The starting design was a 77-residue helical minibinder set against a heme-binding protein from Pseudomonadota. All structures and effects on binding described here were computational predictions, not measurements.

Target sequence: MSKMKQKLFAGFFAAGSMVVAFSAGAQVSTSGYVLPMNLALQGALEAVQTCAAKGYDVTATVVDVAGTPQVVLRGDHATIHTKDTAYRKAYTIVTMGPIFHLDVTSQFLDTLAKYPPLAAQGLAATPNVLALPGGAAIKVHDEIVAGIGVGGSPGGDKDEACAKAGVAKIQAGLPH

Starting design: SISKEFKKLAKEILKSAYKFYAGNPEAVKALDEAIKEAKKGNFEKAFEIAGKLPPFDEKNSRFNTAHLHFAITIDAV

This is the structural model for those sequences.
Amino acid sequence: MSKMKQKLFAGFFAAGSMVVAFSAGAQVSTSGYVLPMNLALQGALEAVQTCAAKGYDVTATVVDVAGTPQVVLRGDHATIHTKDTAYRKAYTIVTMGPIFHLDVTSQFLDTLAKYPPLAAQGLAATPNVLALPGGAAIKVHDEIVAGIGVGGSPGGDKDEACAKAGVAKIQAGLPH
Amino acid sequence: SISKEFKKLAKEILKSAYKFYAGNPEAVKALDEAIKEAKKGNFEKAFEIAGKLPPFDEKNSRFNTAHLHFAITIDAV
């Protein structure tokens, strides 16, 4: 039934009366955790190097929960279009990921395929969203705290494998 | 089909957006116009109009502009 995991009613009052209702699961990150630049860099570098080992020249971009770029690594010879595609895949995972509970952007394609055409059209037309594989969520306690996007491989599935490698590289350094 | 949970979420987001913009009549008018265009299926136009709004929810960390775009879309369908 519900993706609403929590009905949180904080019965608190000292100065005025309001029970704060909290809708969990779909909102912007509530932890306040900020992915350290050093971990973002390590994840982006691993993604680029994983793809390079397979002969793919890619850009990897890590964004925060607002979609603001934190790290942009253009691998050697990655073309200019990868600046846009890597960013938009990362943006997609941090914005649509919390709403649709995505780990990777290929799951967003699966979501759009289930929706009526008009809804799918609206979601895909969202500014900075790119409904292609190649983005992966960076999570702390099942909450998306950042996203990594990869562009430049001959297929988004290959980009996504590299993005997932980047996430895996830094997983041990995240809070438990 | 669109789940009941997502329709409820969309309504919550729109309610929050109208409250956020309540002191700005131009923003309220733009939000109304964006919703109207989305209901016609004109999402590119709807998001162009919505793009002129002040950033949503800078004072409240529950929702942001991406949630508003989601809500405009879901409300339209």

The binder's fourth helix supplied much of the interface. Its Ala66 and Phe70 lay against target Thr95, Ile99 and Phe100, while its His69 and Thr73, with the terminal Val77 and the third helix's Phe43 and Phe47, covered the target between Leu118 and Pro127. Binder His67 hydrogen-bonded to the backbone of target Ala26, and binder Arg62, in the preceding loop, paired its backbone with that of target Val28. From the first helix, Phe6 reached target Ile99, Phe100 and Tyr115, and Leu9 met target Ala26.

E5A was predicted to be detrimental to binding relative to the starting design, which remained the running best. Neither glutamate nor alanine at this first-helix position kept a steady contact with the target, so the contacts did not explain the loss.

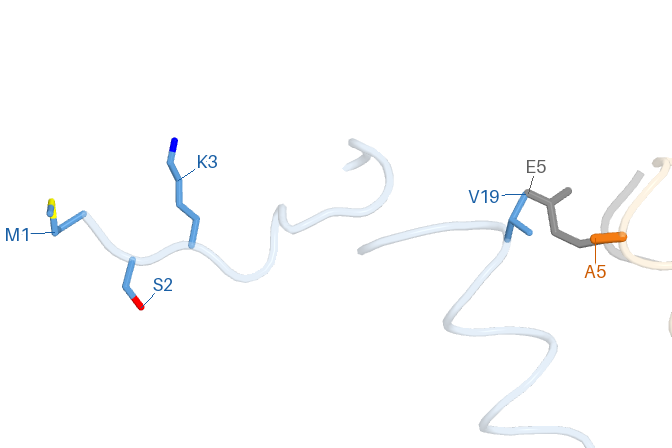
E5A is shown with the old side chain in gray, the new one in orange, and target Met1, Ser2, Lys3 and Val19 in blue. Dashes in these pictures mark polar contacts in a single prediction; the description keeps to bonds found in a majority of the models.

The L9G mutant was computed to bind far less strongly than the running best. Binder Leu9 had rested on target Ala26, and with glycine there the binder could not be placed reliably. Glycine both removes a nonpolar side chain and tends to weaken helices, and either may have mattered.

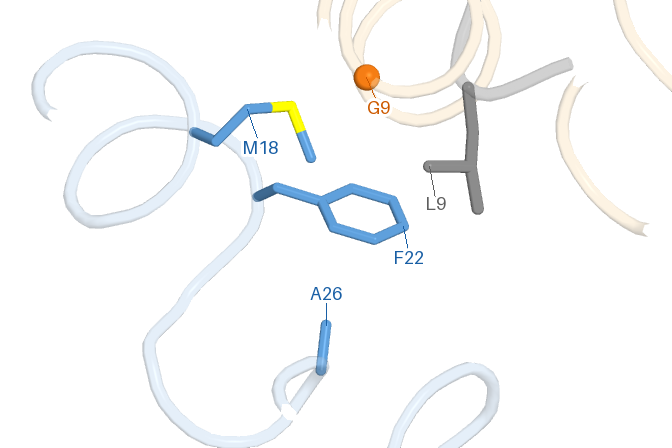
L9G is shown with target Met18, Phe22 and Ala26.

Engineered into the running best, L9A greatly loosened predicted binding. Again no dependable binding arrangement emerged. Since alanine suits helices well, the loss of leucine's side chain seemed a better explanation for both mutants than backbone flexibility alone.

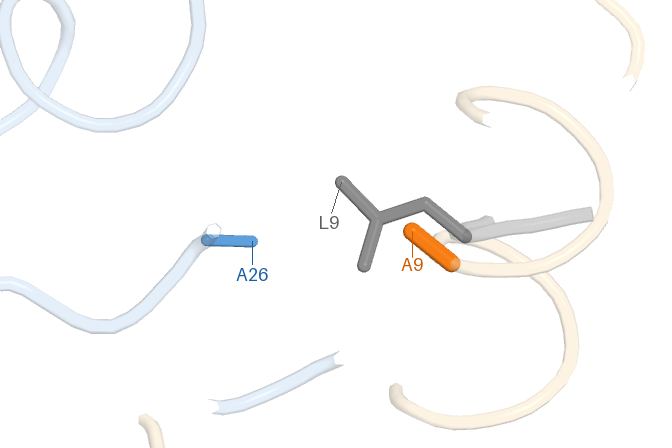
L9A is shown beside target Ala26.

The A66Y mutant, built from the running best, was predicted to be the weaker binder. Binder Ala66 had touched target Thr95, and tyrosine reached Ile99 as well. However, the binder moved, losing the contacts of its Arg62 and Asn64 with target Val28 and the hydrogen bond from its His67 to target Ala26. The ring was probably too bulky for the original fit.

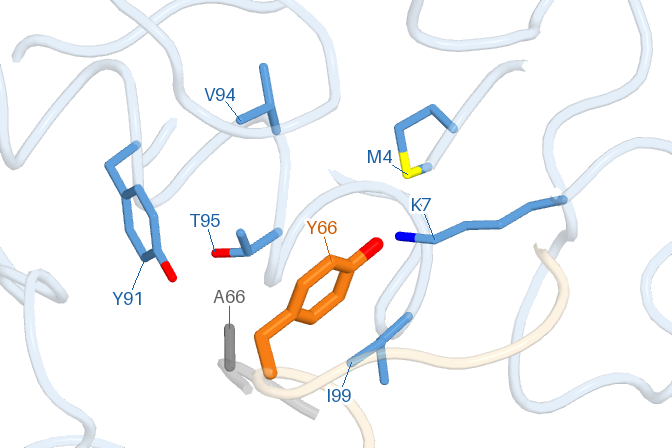
A66Y is shown with target residues including Tyr91, Val94, Thr95 and Ile99.

When R62A was modeled, the complex was strongly destabilized. The binder's loop gave up its backbone hydrogen bond with target Val28, and the alanine settled against target Ala66 and Tyr91. In the shifted complex, binder Asn64 and His67 also lost contacts along target Ala26 to Val28. Alanine can make the same backbone bond, so the arginine side chain may have helped position the loop.

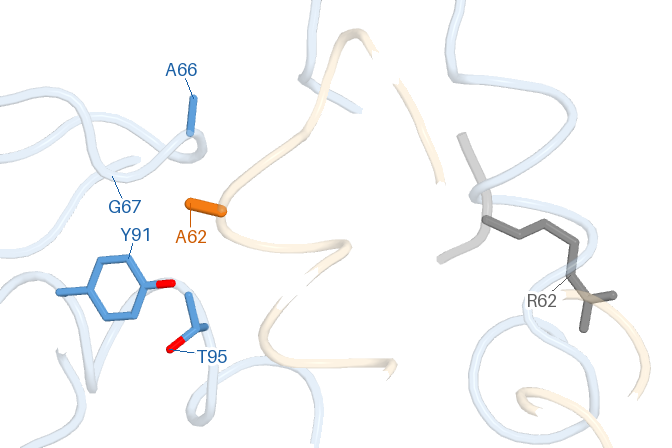
R62A is shown with target Ala66, Gly67, Tyr91 and Thr95, the old binder laid onto the new pose.

T73V, compared with the running best, produced tighter predicted binding and was carried forward. Valine in the fourth helix met the same target residues as threonine had: Ala119, Gly122 and Leu123. The change replaced a hydroxyl with a methyl while keeping nearly the same shape, which probably suited this nonpolar patch better.

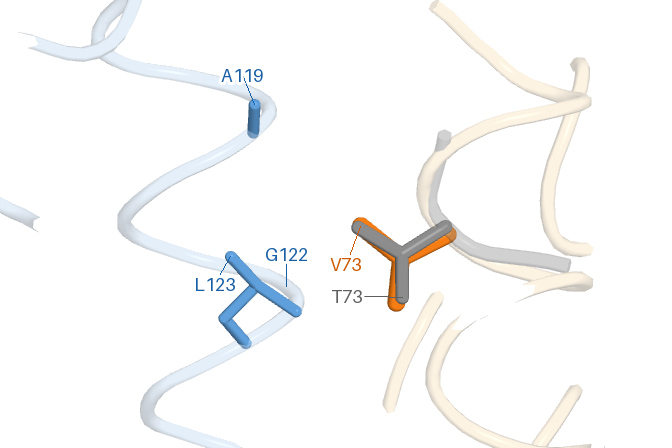
T73V is shown with target Ala119, Gly122 and Leu123.

H67Q was expected to be highly detrimental to binding relative to the new running best. Binder His67 had hydrogen-bonded to the backbone of target Ala26 and lain against Gln27 and Ile99, whereas the mutant had no trustworthy placement. Glutamine can also form hydrogen bonds, which suggested that the shape of the histidine ring mattered too.

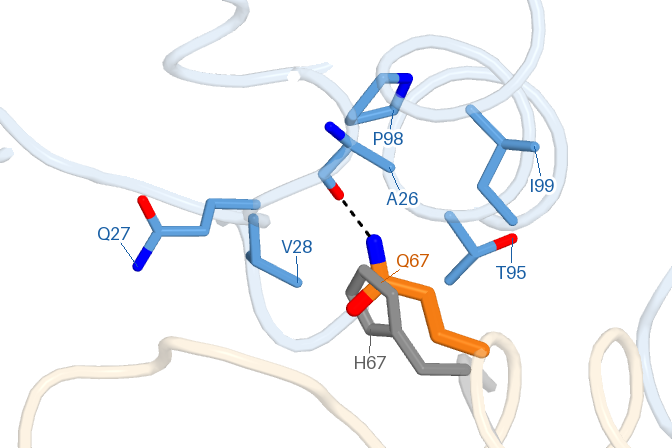
H67Q is shown with target residues including Ala26, Gln27, Val28 and Ile99.

The V77N mutant was computed to bind less strongly than the running best. At the binder's C terminus, valine had covered target Leu118 and Ala119, but asparagine only grazed Pro116 and Ala119. A new contact between binder Arg62 and target Gln27 did not compensate. The polar amide was probably a poor match for this hydrophobic surface.

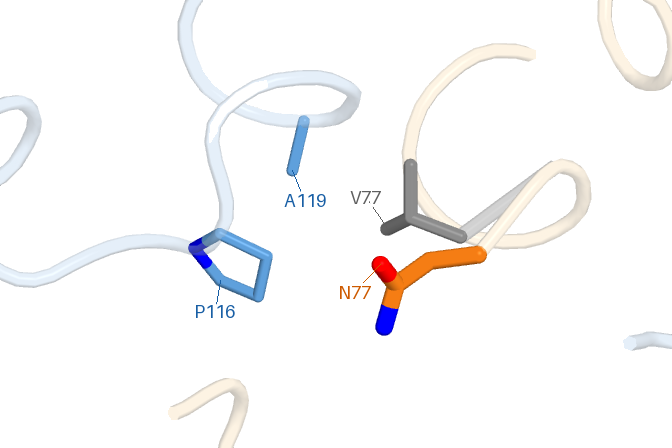
V77N is shown with target Pro116 and Ala119, the old binder overlaid on the new pose.

Introduced into the running best, L9I greatly loosened predicted binding. Isoleucine still touched target Ala26, but the binder shifted, bringing its own Ala66 against target Tyr91. Binder Arg62 and His67 lost their hydrogen bonds to the target backbone, and His67 also left target Gln27. Together with the glycine and alanine results, this suggested that position 9 needed leucine's particular shape as well as its hydrophobic bulk.

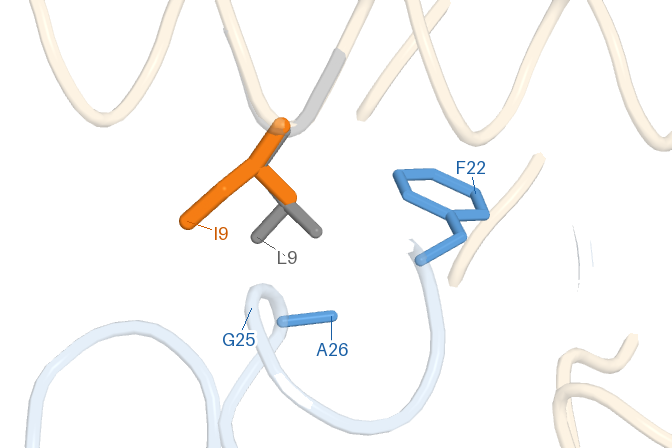
L9I is shown with target Phe22, Gly25 and Ala26, the old binder laid onto the new pose.

R62A was built again, now alongside Val73, and was predicted to be much the weaker binder. This time the alanine found no lasting target contact. The binder moved, and the hydrogen bonds to target Val28 and Ala26 were lost as before. A new backbone bond between binder Ser1 and target Lys114 did not rescue it.

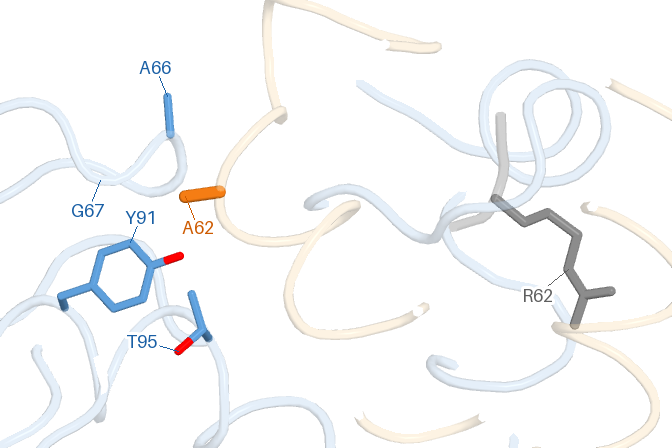
R62A is shown near target Ala66, Gly67, Tyr91 and Thr95, with the old binder superimposed on the new pose.

When V73L was modeled, the complex was greatly destabilized relative to the running best. Binder Val73 had fitted against target Ala119, Gly122 and Leu123, but the leucine mutant could not be positioned with any certainty. Leucine is also nonpolar, so size or shape was the likelier problem. A glycine in a target helix lets a partner approach closely, and the space there may have admitted threonine or valine but not a longer side chain.

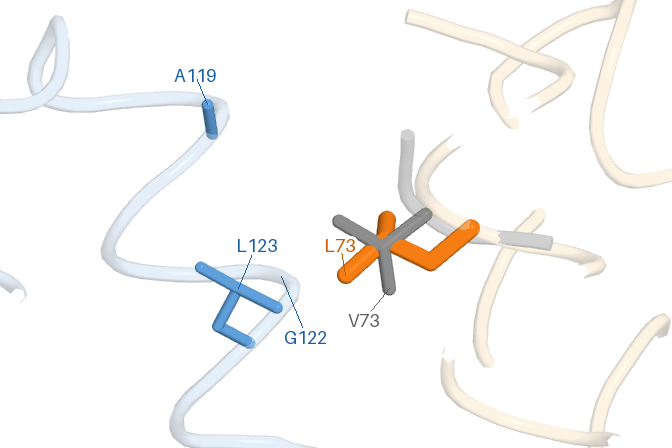
V73L is shown with target Ala119, Gly122 and Leu123.

F47A, compared with the running best, produced far looser predicted binding. The ring on the binder's third helix had spanned target Ala125, Thr126 and Pro127, while alanine merely brushed Ala125. As the binder shifted, its Phe70 gained target Leu123, but its His67 lost target Gln27 and its Val77 lost target Leu118. The broad aromatic contact appeared to anchor this side of the interface.

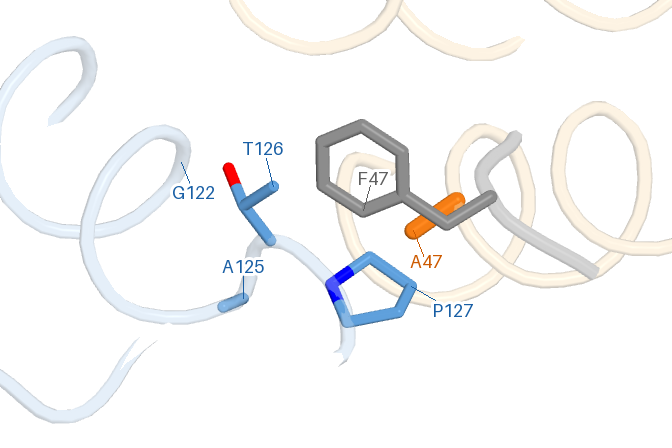
F47A is shown with target Gly122, Ala125, Thr126 and Pro127.

H67I was predicted to be highly detrimental to binding relative to the running best. Isoleucine lay against target Val28 and Ile99, but histidine's hydrogen bond to Ala26 and its contact with Gln27 were gone. The binder moved, picking up contacts through its Ser1, Leu9 and Phe47 while its Phe6 left target Tyr115. With both a polar and a nonpolar replacement faring badly, the site seemed to favor histidine's combination of a flat ring and hydrogen bonding.

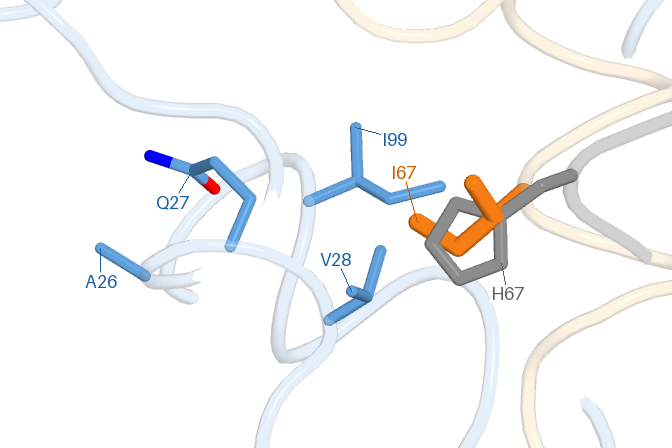
H67I is shown with target Ala26, Gln27, Val28 and Ile99.

The H69F mutant was computed to bind far less strongly than the running best. On the fourth helix, phenylalanine met target Thr126 and Pro127 just as histidine had, and the only loss was the contact between binder Phe6 and target Ile99. The larger, less polar ring may have fitted less well, but the contacts hardly accounted for so large a drop.

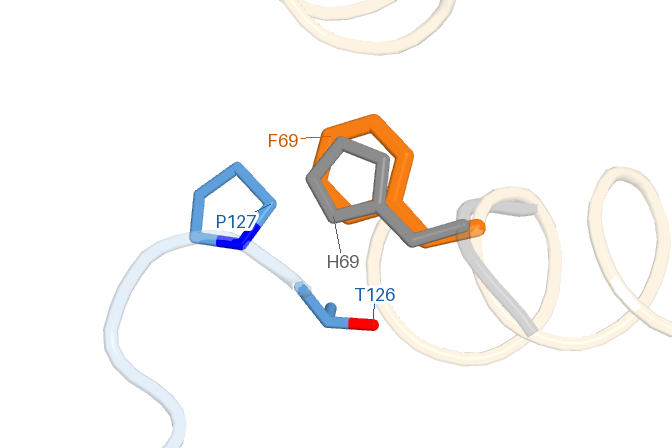
H69F is shown with target Thr126 and Pro127.

Engineered into the running best, F63S tightened predicted binding and was carried forward with T73V. In the loop before the fourth helix, phenylalanine had lain on target Gln27, whereas serine met target Ala66. The binder resettled, bringing its Ser16 and Phe56 onto target Phe22. Binder Arg62 traded its backbone bond with target Val28 for packing against that residue, and binder His67 lost both its bond to target Ala26 and its contact with Ile99. Removing the bulky ring may have allowed a fit whose gains outweighed those losses.

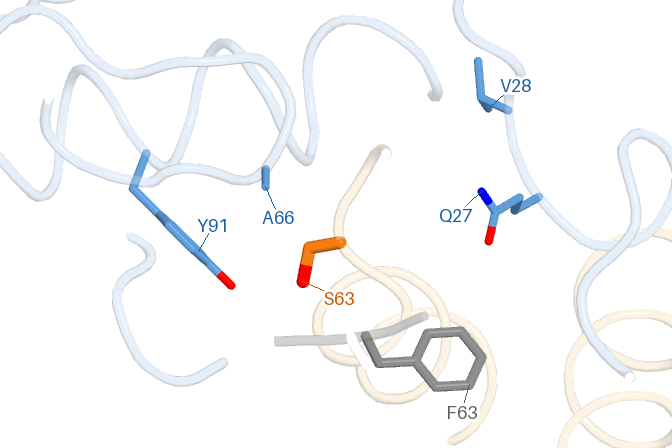
F63S is shown with target Gln27, Val28, Ala66 and Tyr91.

The N60Y mutant, built from this new running best, was predicted to be the weaker binder by far. Binder Asn60, in the same loop, had only skimmed target Thr30, Val34 and Val65. Tyrosine made firmer contact with target Val28, but the binder shifted, pulling its Ser16 and Phe56 off target Phe22 and its Phe6 off target Tyr115. As at binder position 66, a large ring seemed to gain a local contact at the expense of the wider fit.

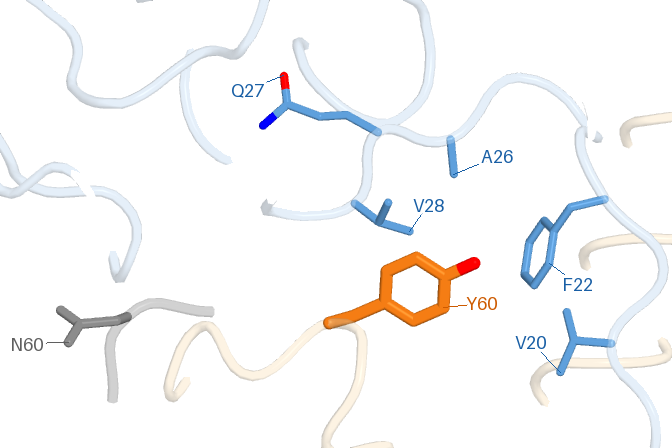
N60Y is shown with target Val20, Phe22, Ala26, Gln27 and Val28, the old binder laid onto the new pose.

When L9A was modeled again, now in the running best carrying F63S/T73V, the complex was strongly destabilized. Binder Leu9 by then made only light contact with target Gly25 and Ala26, and alanine made none that lasted. Yet the binder moved, its Ser16 and Phe56 left target Phe22, and its Arg62 lost a hydrogen bond to the backbone of target Ser29. Leucine therefore probably did more than touch the target, perhaps supporting the binder's own helical packing.

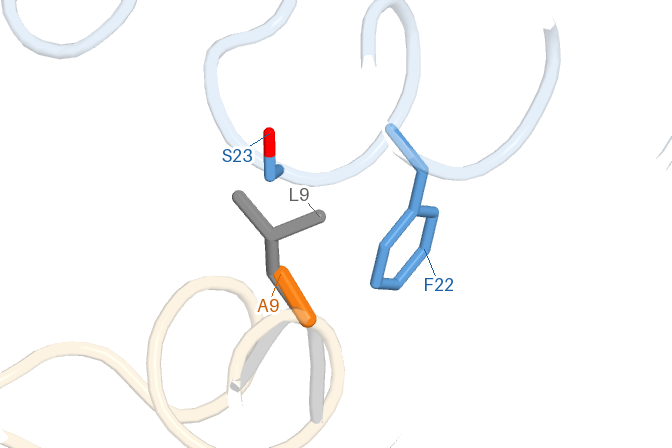
L9A is shown with target Phe22 and Ser23, the old binder overlaid on the new pose.

The best design overall was F63S/T73V. It was predicted to bind far better than the starting design, and its interface was modeled with confidence.

Final design: SISKEFKKLAKEILKSAYKFYAGNPEAVKALDEAIKEAKKGNFEKAFEIAGKLPPFDEKNSRSNTAHLHFAIVIDAV

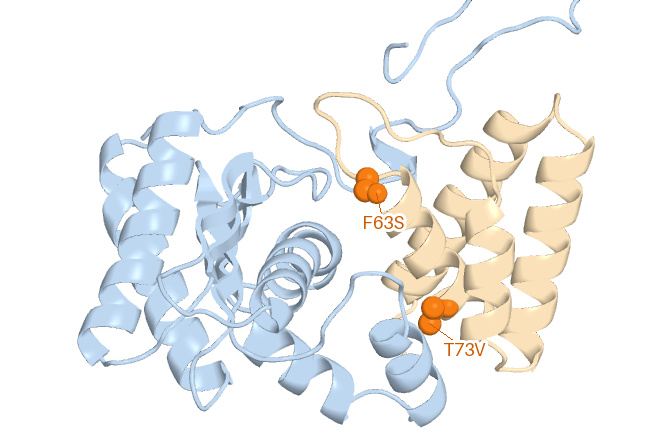
The whole final complex is shown with the target in pale blue, the binder in pale orange, and the side chains changed by F63S/T73V as orange spheres.

The predictions favored a close, largely nonpolar fit along target Leu118 to Pro127. That meant a broad aromatic ring at binder position 47, compact valine rather than threonine or leucine at 73, and a hydrophobic residue at 77, although histidine was preferred to phenylalanine at 69. Binder Phe43 also lay on this stretch, and binder Phe6 and Phe70 covered target Ile99 and Phe100, but those positions were never varied.

Across the rest of the interface, the predictions favored leucine at binder position 9, arginine at 62 and histidine at 67. In the final model, binder Arg62 formed a salt bridge with target Glu143 and hydrogen bonds to the backbone of Ser29 and Ile144, while binder His67 bonded to the backbone of target Val28. Smaller side chains were preferred at binder positions 60, 63 and 66, and serine at 63 came with new contacts to target Phe22. The changes to avoid, by these predictions, were bulky rings at those three positions, trimming binder Glu5, Leu9, Phe47 or Arg62 to alanine, and even apparently mild swaps such as L9I, H67Q and V73L.